The target is a thioredoxin domain-containing protein from Hymenobacter, or possibly one domain of it. Its site combines a helical stretch from Pro63 to Glu71 with strand residues Tyr80 and Gln84 to Thr90, flanked by Arg12, Arg103 and Tyr107.

Target sequence: MRILDTHDEVLRRLTHERQKVFAKFTSDNCPTCEQLTKPFIRLSDDPAFENILFVRLNSEENPVAKQMMQEKVAPFFVSYCQGQLLECDTLFTEEEVKNMILRLRHYMPKAS

The binder is a helical minibinder of 91 residues, and each mutant is compared with the template, the best design so far. All structures and binding outcomes here are computed predictions, with no measurements behind them.

Starting binder: NRLKESVREEIETAKEMHENGIISAKSFFHTAFAKFMEAAALVEMTPEQEKIKERIIAIYKEAVFSEDPEEFRRAAEEILSLTEEFLRLVN

Co-folded model of the target and the binder:
Amino acid sequence: MRILDTHDEVLRRLTHERQKVFAKFTSDNCPTCEQLTKPFIRLSDDPAFENILFVRLNSEENPVAKQMMQEKVAPFFVSYCQGQLLECDTLFTEEEVKNMILRLRHYMPKAS
Amino acid sequence: NRLKESVREEIETAKEMHENGIISAKSFFHTAFAKFMEAAALVEMTPEQEKIKERIIAIYKEAVFSEDPEEFRRAAEEILSLTEEFLRLVN
């Protein structure tokens, strides 16, 4: 399994240490989070995404993640490149999640 | 300063991605809000900046459950416009 279950503090550090990070924020009592658990694992193991660090945070235990979600129902997904948040959204299907990961993979960061 | 320059570059990236069809209007909306909140967390706000933050949160809450891409796009553009005003007030 290539998913790191982590916390706000570690996520902040990792987004600056790794070129590309894809994060899933979950909450308790979240049927869609459960529905997407296996797809998220499969996508994290896909060789096409080997240069992306996959992380997962429980928003109930992580105030910064919870604040980013605001009024949203989990799961909430965020992509980062070189510390920059590129996009975030609530996503409900494996196809939506895969497409967001593909956009992150194809993003070409600017030099400097 | 570096904060203003960095946030403006990130805003332009988000706008470009949406204009080129790379991200949806809904994703653009959530991204715009997230970028404002990240910038605001780094600033000790004046009363005027706090008022801008309140307006942005109100826009977000009004649009967050929309099913209309145009509503998401308009809300995102308004949030980004207010973010620019917020940044102008940073010394």

## Mutant 1: Phe33→Leu

Phe33, in the binder's second helix, packs against target Gln70. Should Phe33→Leu be adopted, the target is predicted to be held more weakly. The mutant has no reliable pose, so its contacts are unknown. Leucine may be too small to cover the target helix as the ring does.

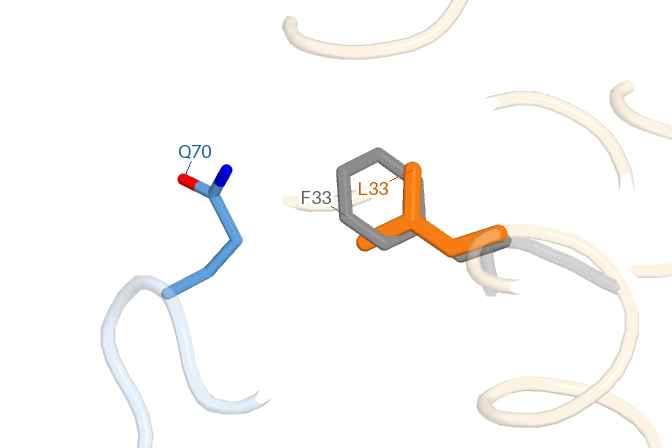
Phe33→Leu overlaid on the template's pose near target Gln70, with the old side chain gray, the new one orange and target residues blue. Here and below, any dashes link polar atoms that lie close in one sampled model; the description keeps to bonds found in a majority of the models.

## Mutant 2: Tyr60→Leu

Tyr60, in the binder's third helix, also rests on target Gln70. In this binder, Tyr60→Leu sharply reduces predicted binding. No dependable placement emerges, and a branched aliphatic side chain is probably a poor substitute for a broad aromatic face.

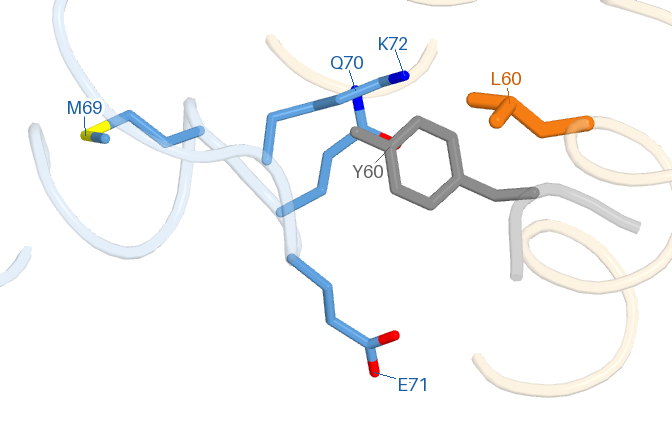
Tyr60→Leu with target Met69, Gln70, Glu71 and Lys72.

## Mutant 3: Ser27→Asp

Ser27, in the binder's second helix, hydrogen-bonds to target Glu87 and packs against Asp89. Carrying Ser27→Asp, the design is expected to be a much weaker binder than the template. Its pose is uncertain, but a carboxylate between these acidic residues would likely be repelled, and it cannot donate serine's hydrogen bond.

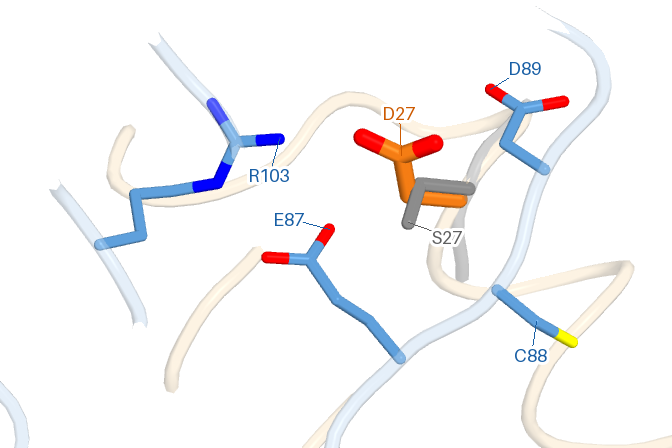
Ser27→Asp overlaid on the template's pose, with target Glu87, Cys88, Asp89 and Arg103.

## Mutant 4: Ser27→Tyr

The same serine, lying against target Glu87 and Asp89, now becomes aromatic. The modelled interaction between the target and the Ser27→Tyr mutant suffers badly. Again there is no trustworthy pose. Tyrosine keeps a hydroxyl but carries it on a bulky ring, so the two substitutions together suggest a need for a small hydrogen-bond donor.

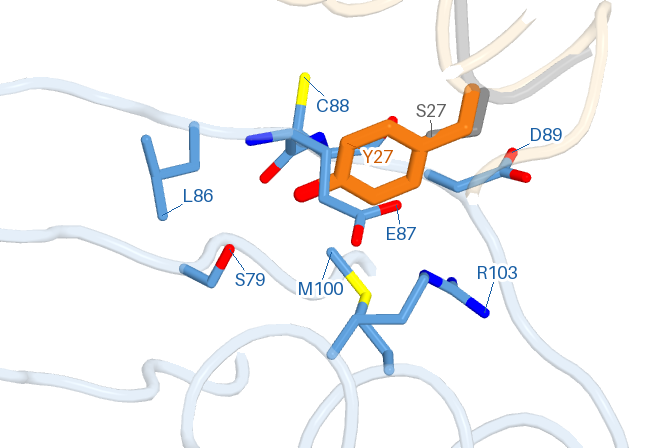
Ser27→Tyr overlaid on the template's pose, with target residues including Glu87, Asp89, Met100 and Arg103.

## Mutant 5: Ile23→Ala

Ile23, in the loop before the binder's second helix, packs against target Glu87. Should Ile23→Ala be adopted, the target is expected to be held far more weakly. The binder's placement becomes unclear. A lone methyl group probably leaves a gap against Glu87 and may also give the loop less support.

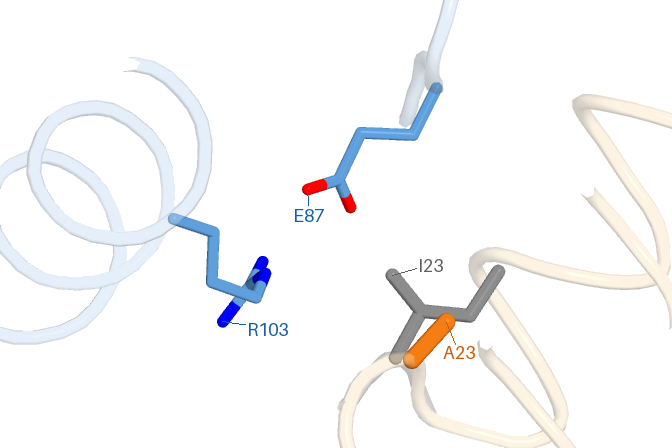
Ile23→Ala overlaid on the template's pose, with target Glu87 and Arg103.

## Mutant 6: Thr13→Met

Thr13, in the binder's first helix, only grazes target Gln84 and Tyr107. Thr13→Met leaves predicted binding about the same. Methionine packs against Leu86 and Tyr107, but binder Ile22 loses its backbone hydrogen bond to target Arg103. Gain and loss may cancel, and the template stays.

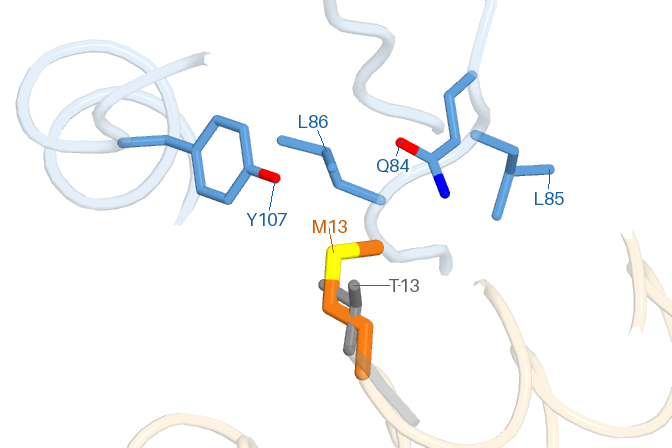
Thr13→Met with target Gln84, Leu85, Leu86 and Tyr107.

## Mutant 7: Phe65→His

Phe65, in a loop after the binder's third helix, makes only glancing contact with target Glu71. Carrying Phe65→His, the design is predicted to be a stronger binder than the template. His65 has no persistent target contact in this model, so contacts do not explain the gain. A more polar ring may simply suit this edge near a glutamate. The mutant becomes the template.

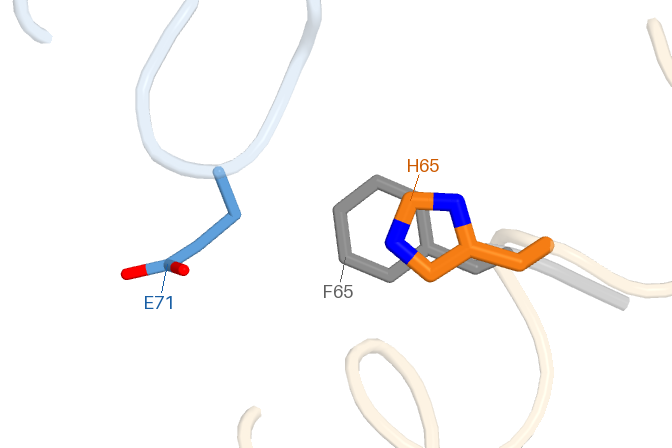
Phe65→His with target Glu71.

## Mutant 8: His30→Asn

His30, in the binder's second helix, packs against target Lys72, Cys88 and Asp89. The computed interaction between the target and the His30→Asn mutant suffers greatly. Asparagine makes no lasting contact, and binder Lys26 stops packing on target Asp89. The imidazole ring probably fills a space beside the strand that the smaller amide cannot.

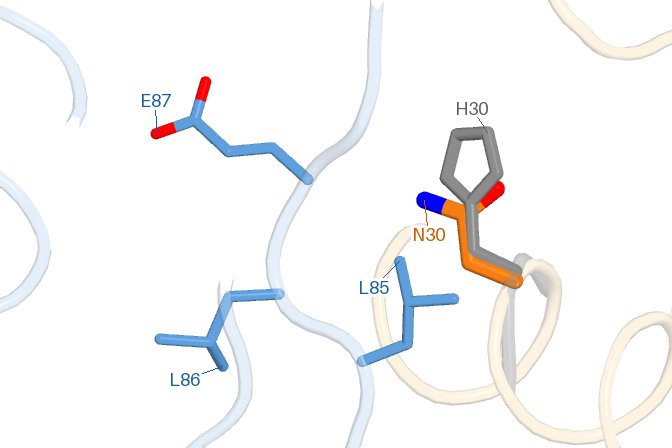
His30→Asn with the template overlaid on the mutant's pose, showing target Leu85, Leu86 and Glu87.

## Mutant 9: Thr31→Met

Binder Thr31, next along the helix, packs against target Glu87 and hydrogen-bonds to the backbone of Cys88. Should Thr31→Met be adopted, the predicted hold on the target will be far weaker. The complex cannot be placed with confidence. Methionine lacks the hydroxyl for that bond and is probably too long to sit so near the strand.

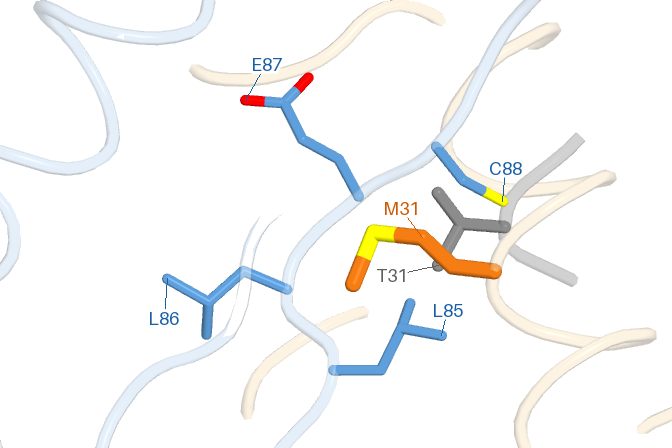
Thr31→Met with target Leu85, Leu86, Glu87 and Cys88.

## Mutant 10: Glu38→Gln

Glu38, farther along the binder's second helix, just brushes target Leu85 in the current template. In this binder, Glu38→Gln reduces predicted binding. Glutamine only skims Tyr80 and Leu85, while binder Tyr60 gains packing on target Gln70. These contacts hardly explain the loss. Since the shape is nearly unchanged, the negative charge may matter.

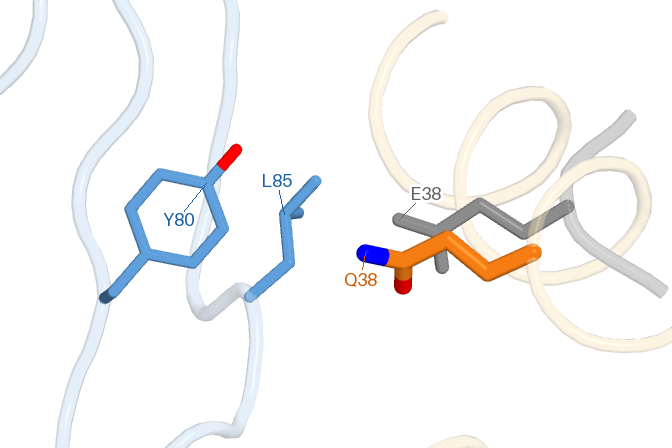
Glu38→Gln with target Tyr80 and Leu85.

## Mutant 11: Lys35→Val

Lys35, in the binder's second helix, hydrogen-bonds to the backbone of target Leu85. Carrying Lys35→Val, the design is expected to be a much stronger binder than the template. Valine itself scarcely reaches Leu85, but binder Glu10 now packs on that residue and hydrogen-bonds to its backbone. Binder Ser27 gains packing on target Glu87, while binder His30 loses target Lys72. Removing the long, charged lysine plausibly lets the first helix settle against the strand. This mutant becomes the template, carrying His65 and Val35.

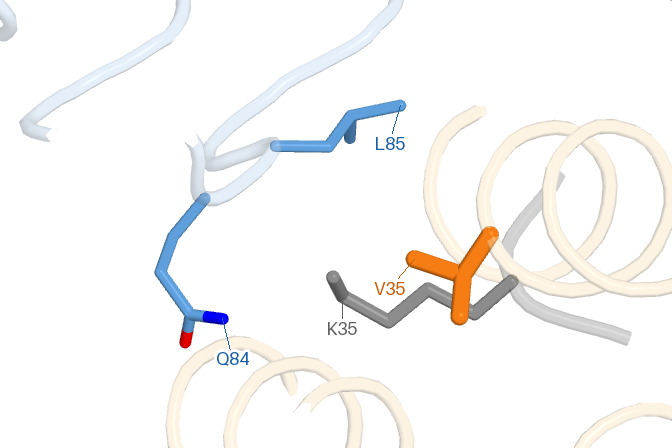
Lys35→Val with target Gln84 and Leu85.

## Mutant 12: Lys61→Tyr

Lys61, in the binder's third helix, packs against target Glu71. The predicted interaction between the target and the Lys61→Tyr mutant suffers severely. Tyrosine hydrogen-bonds to Gln70, and binder Met37 gains packing on target Gln67. However, binder Ser27, His30 and Phe33 lose their packing on target Glu87, Met68 and Gln67, respectively. The ring seems to shift the binder, and it also removes a positive charge near Glu71.

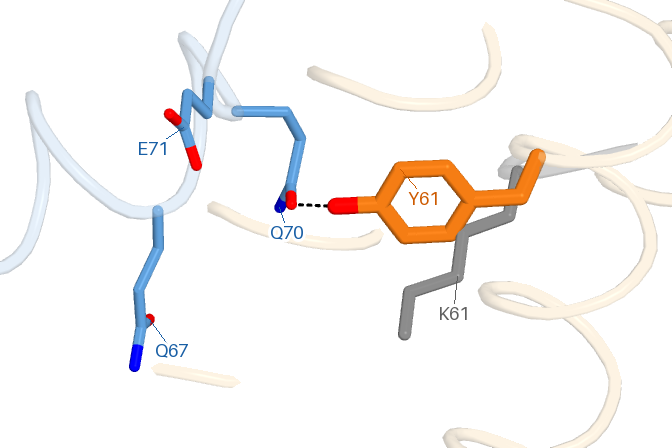
Lys61→Tyr with target Gln67, Gln70 and Glu71.

## Mutant 13: Thr13→Arg

In the current template, binder Thr13 packs against target Tyr107. Should Thr13→Arg be adopted, the target is predicted to be held about equally tightly. Arginine hydrogen-bonds to Gln84 and Tyr107 and packs on Leu86 and Tyr107, and binder Glu9 gains a hydrogen bond to target Gln84. Meanwhile, binder Glu10 and Ser27 lose packing on target Leu85 and Glu87. As with methionine, a longer side chain appears to trade some contacts for others. Thr13 stays.

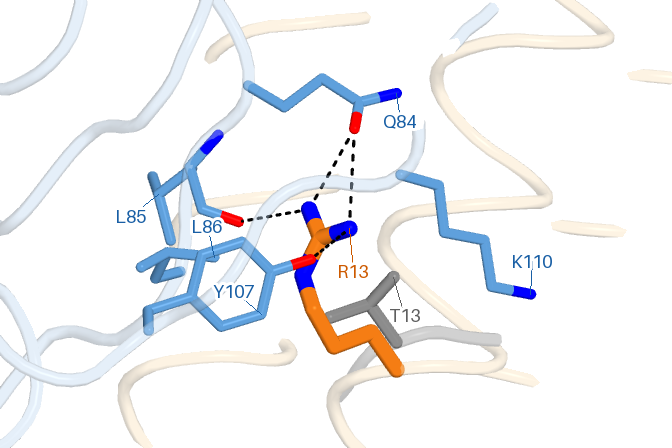
Thr13→Arg with target Gln84, Leu85, Leu86, Tyr107 and Lys110.

## Mutant 14: Met37→Asn

Met37, in the binder's second helix, lies against target Pro63 and Val64. Met37→Asn greatly reduces modelled binding. No convincing pose is found. A short, polar amide is probably ill suited to a nonpolar patch that flexible methionine can cover.

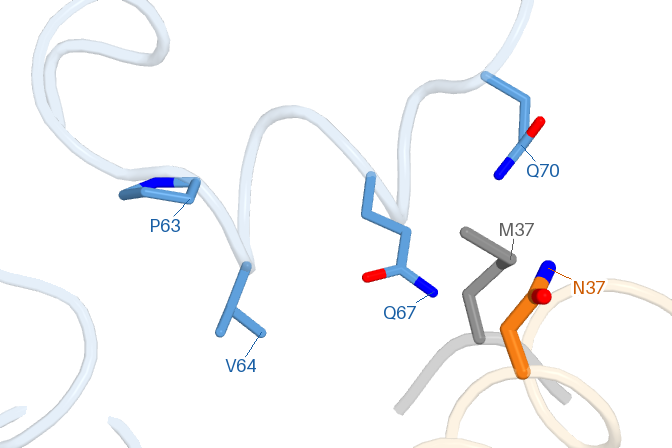
Met37→Asn with target Pro63, Val64, Gln67 and Gln70.

## Mutant 15: Lys51→Arg

Lys51, in the binder's third helix, has no regular contact with the target. Carrying Lys51→Arg, the design is predicted to bind much as the template does. Arginine also stays clear of the target and preserves the charge, which likely explains the lack of effect. The template is unchanged.

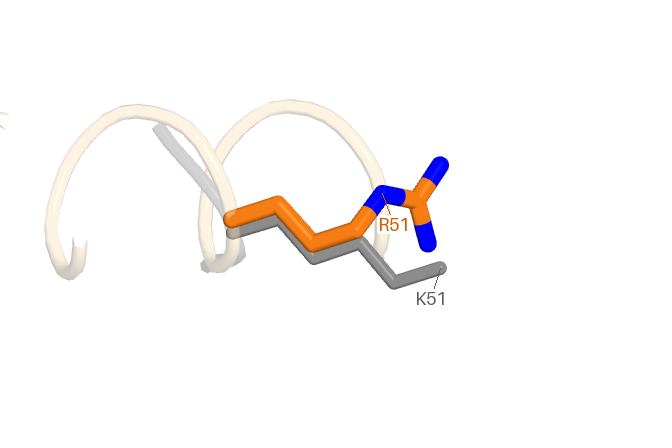
Lys51→Arg, with no target residue near enough to draw.

## Mutant 16: Tyr60→Phe

Binder Tyr60 now packs against target Met68 and Glu71. The computed interaction between the target and the Tyr60→Phe mutant is essentially unaffected. Phenylalanine keeps those contacts and adds Gln67, while binder Met37 loses target Val64. Set beside the leucine result on an earlier template, this suggests that the ring matters and the hydroxyl is dispensable. Tyr60 is retained.

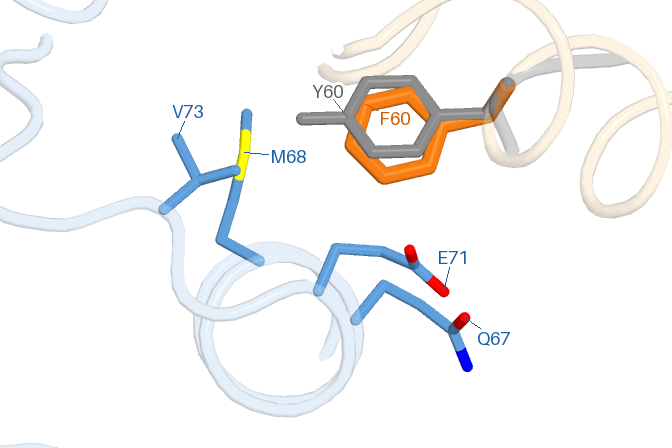
Tyr60→Phe with target Gln67, Met68, Glu71 and Val73.

## Mutant 17: Lys26→His

Lys26, early in the binder's second helix, packs on target Asp89, forms a salt bridge with it and hydrogen-bonds to the backbone of Thr90. Should Lys26→His be adopted, the target is expected to be held about as tightly. Histidine makes just a hydrogen bond to Asp89. A polar partner for that aspartate may be enough, even without the salt bridge. The template keeps Lys26.

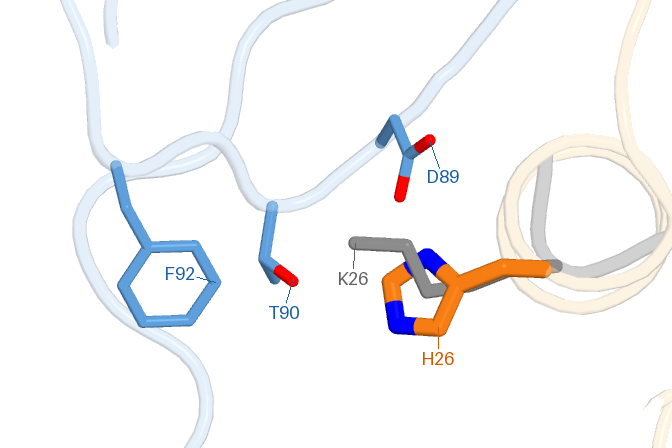
Lys26→His with target Asp89, Thr90 and Phe92.

## Mutant 18: Glu10→Tyr

Glu10, in the binder's first helix, packs on target Gln84 and Leu85 and hydrogen-bonds to the Leu85 backbone. In this binder, Glu10→Tyr strongly reduces predicted binding. Tyrosine still touches Gln84 but bonds to the Gly83 backbone instead, and binder Thr13 gains a hydrogen bond to target Gln84. Binder Ser27 and Met37 lose packing on target Glu87 and Val64. The ring probably cannot reproduce glutamate's fit at Leu85, which disturbs the wider interface.

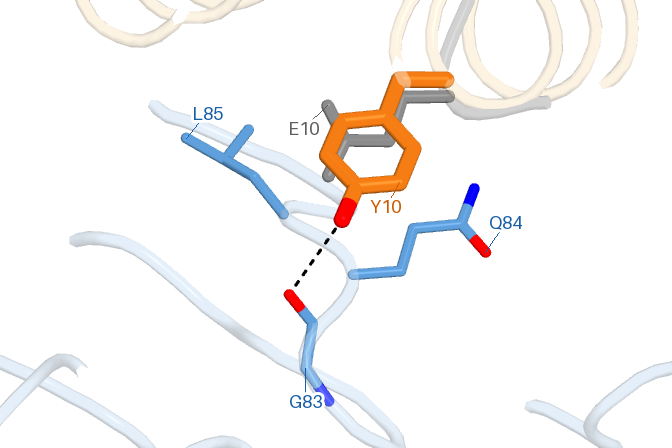
Glu10→Tyr with target Gly83, Gln84 and Leu85.

## The final design

The best design is mutant 11, which combines Phe65→His and Lys35→Val. It is predicted to bind far better than the starting design, and its interface is modelled with confidence. In this complex, binder His65 hydrogen-bonds to the backbone of target Glu71 and binder Glu38 to target Tyr80, which may help explain the results at those positions.

Final binder: NRLKESVREEIETAKEMHENGIISAKSFFHTAFAVFMEAAALVEMTPEQEKIKERIIAIYKEAVHSEDPEEFRRAAEEILSLTEEFLRLVN

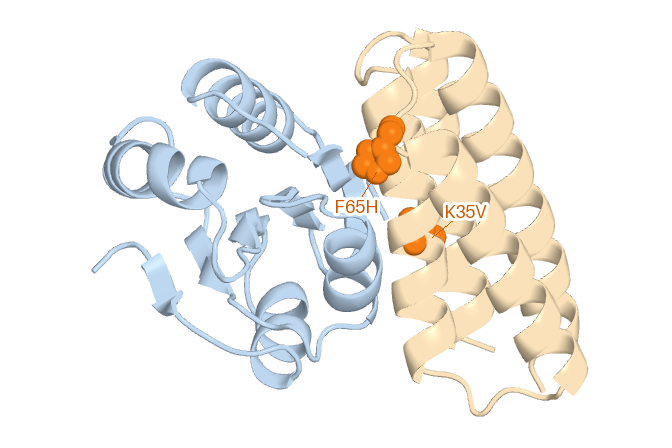
The final complex, with the target pale blue, the binder pale orange and the side chains that differ from the start as orange spheres.

## What this target wants

Along the target strand, the predictions favor small hydroxyl side chains at binder positions 27 and 31, bonding to Glu87 and the Cys88 backbone, with His30 and Ile23 supplying the packing. They favor a glutamate at binder position 10 reaching the target's Leu85 backbone, a compact valine rather than lysine at 35, and glutamate over glutamine at 38.

Against the target helix, they favor aromatic rings at binder positions 33 and 60, a nonpolar methionine at 37 over target Pro63 and Val64, and Lys61 and His65 near target Glu71. Binder positions 13, 26 and 51 tolerate the substitutions tried, without predicted gain.

The changes to avoid, by these predictions, are negative charge between target Glu87 and Asp89, added bulk at binder positions 10, 27, 31 and 61, and smaller side chains at 23, 30, 33 and 37 or loss of the ring at 60. A new contact at the substituted residue is no sure sign of improvement, because the fit of the rest of the interface can change with it.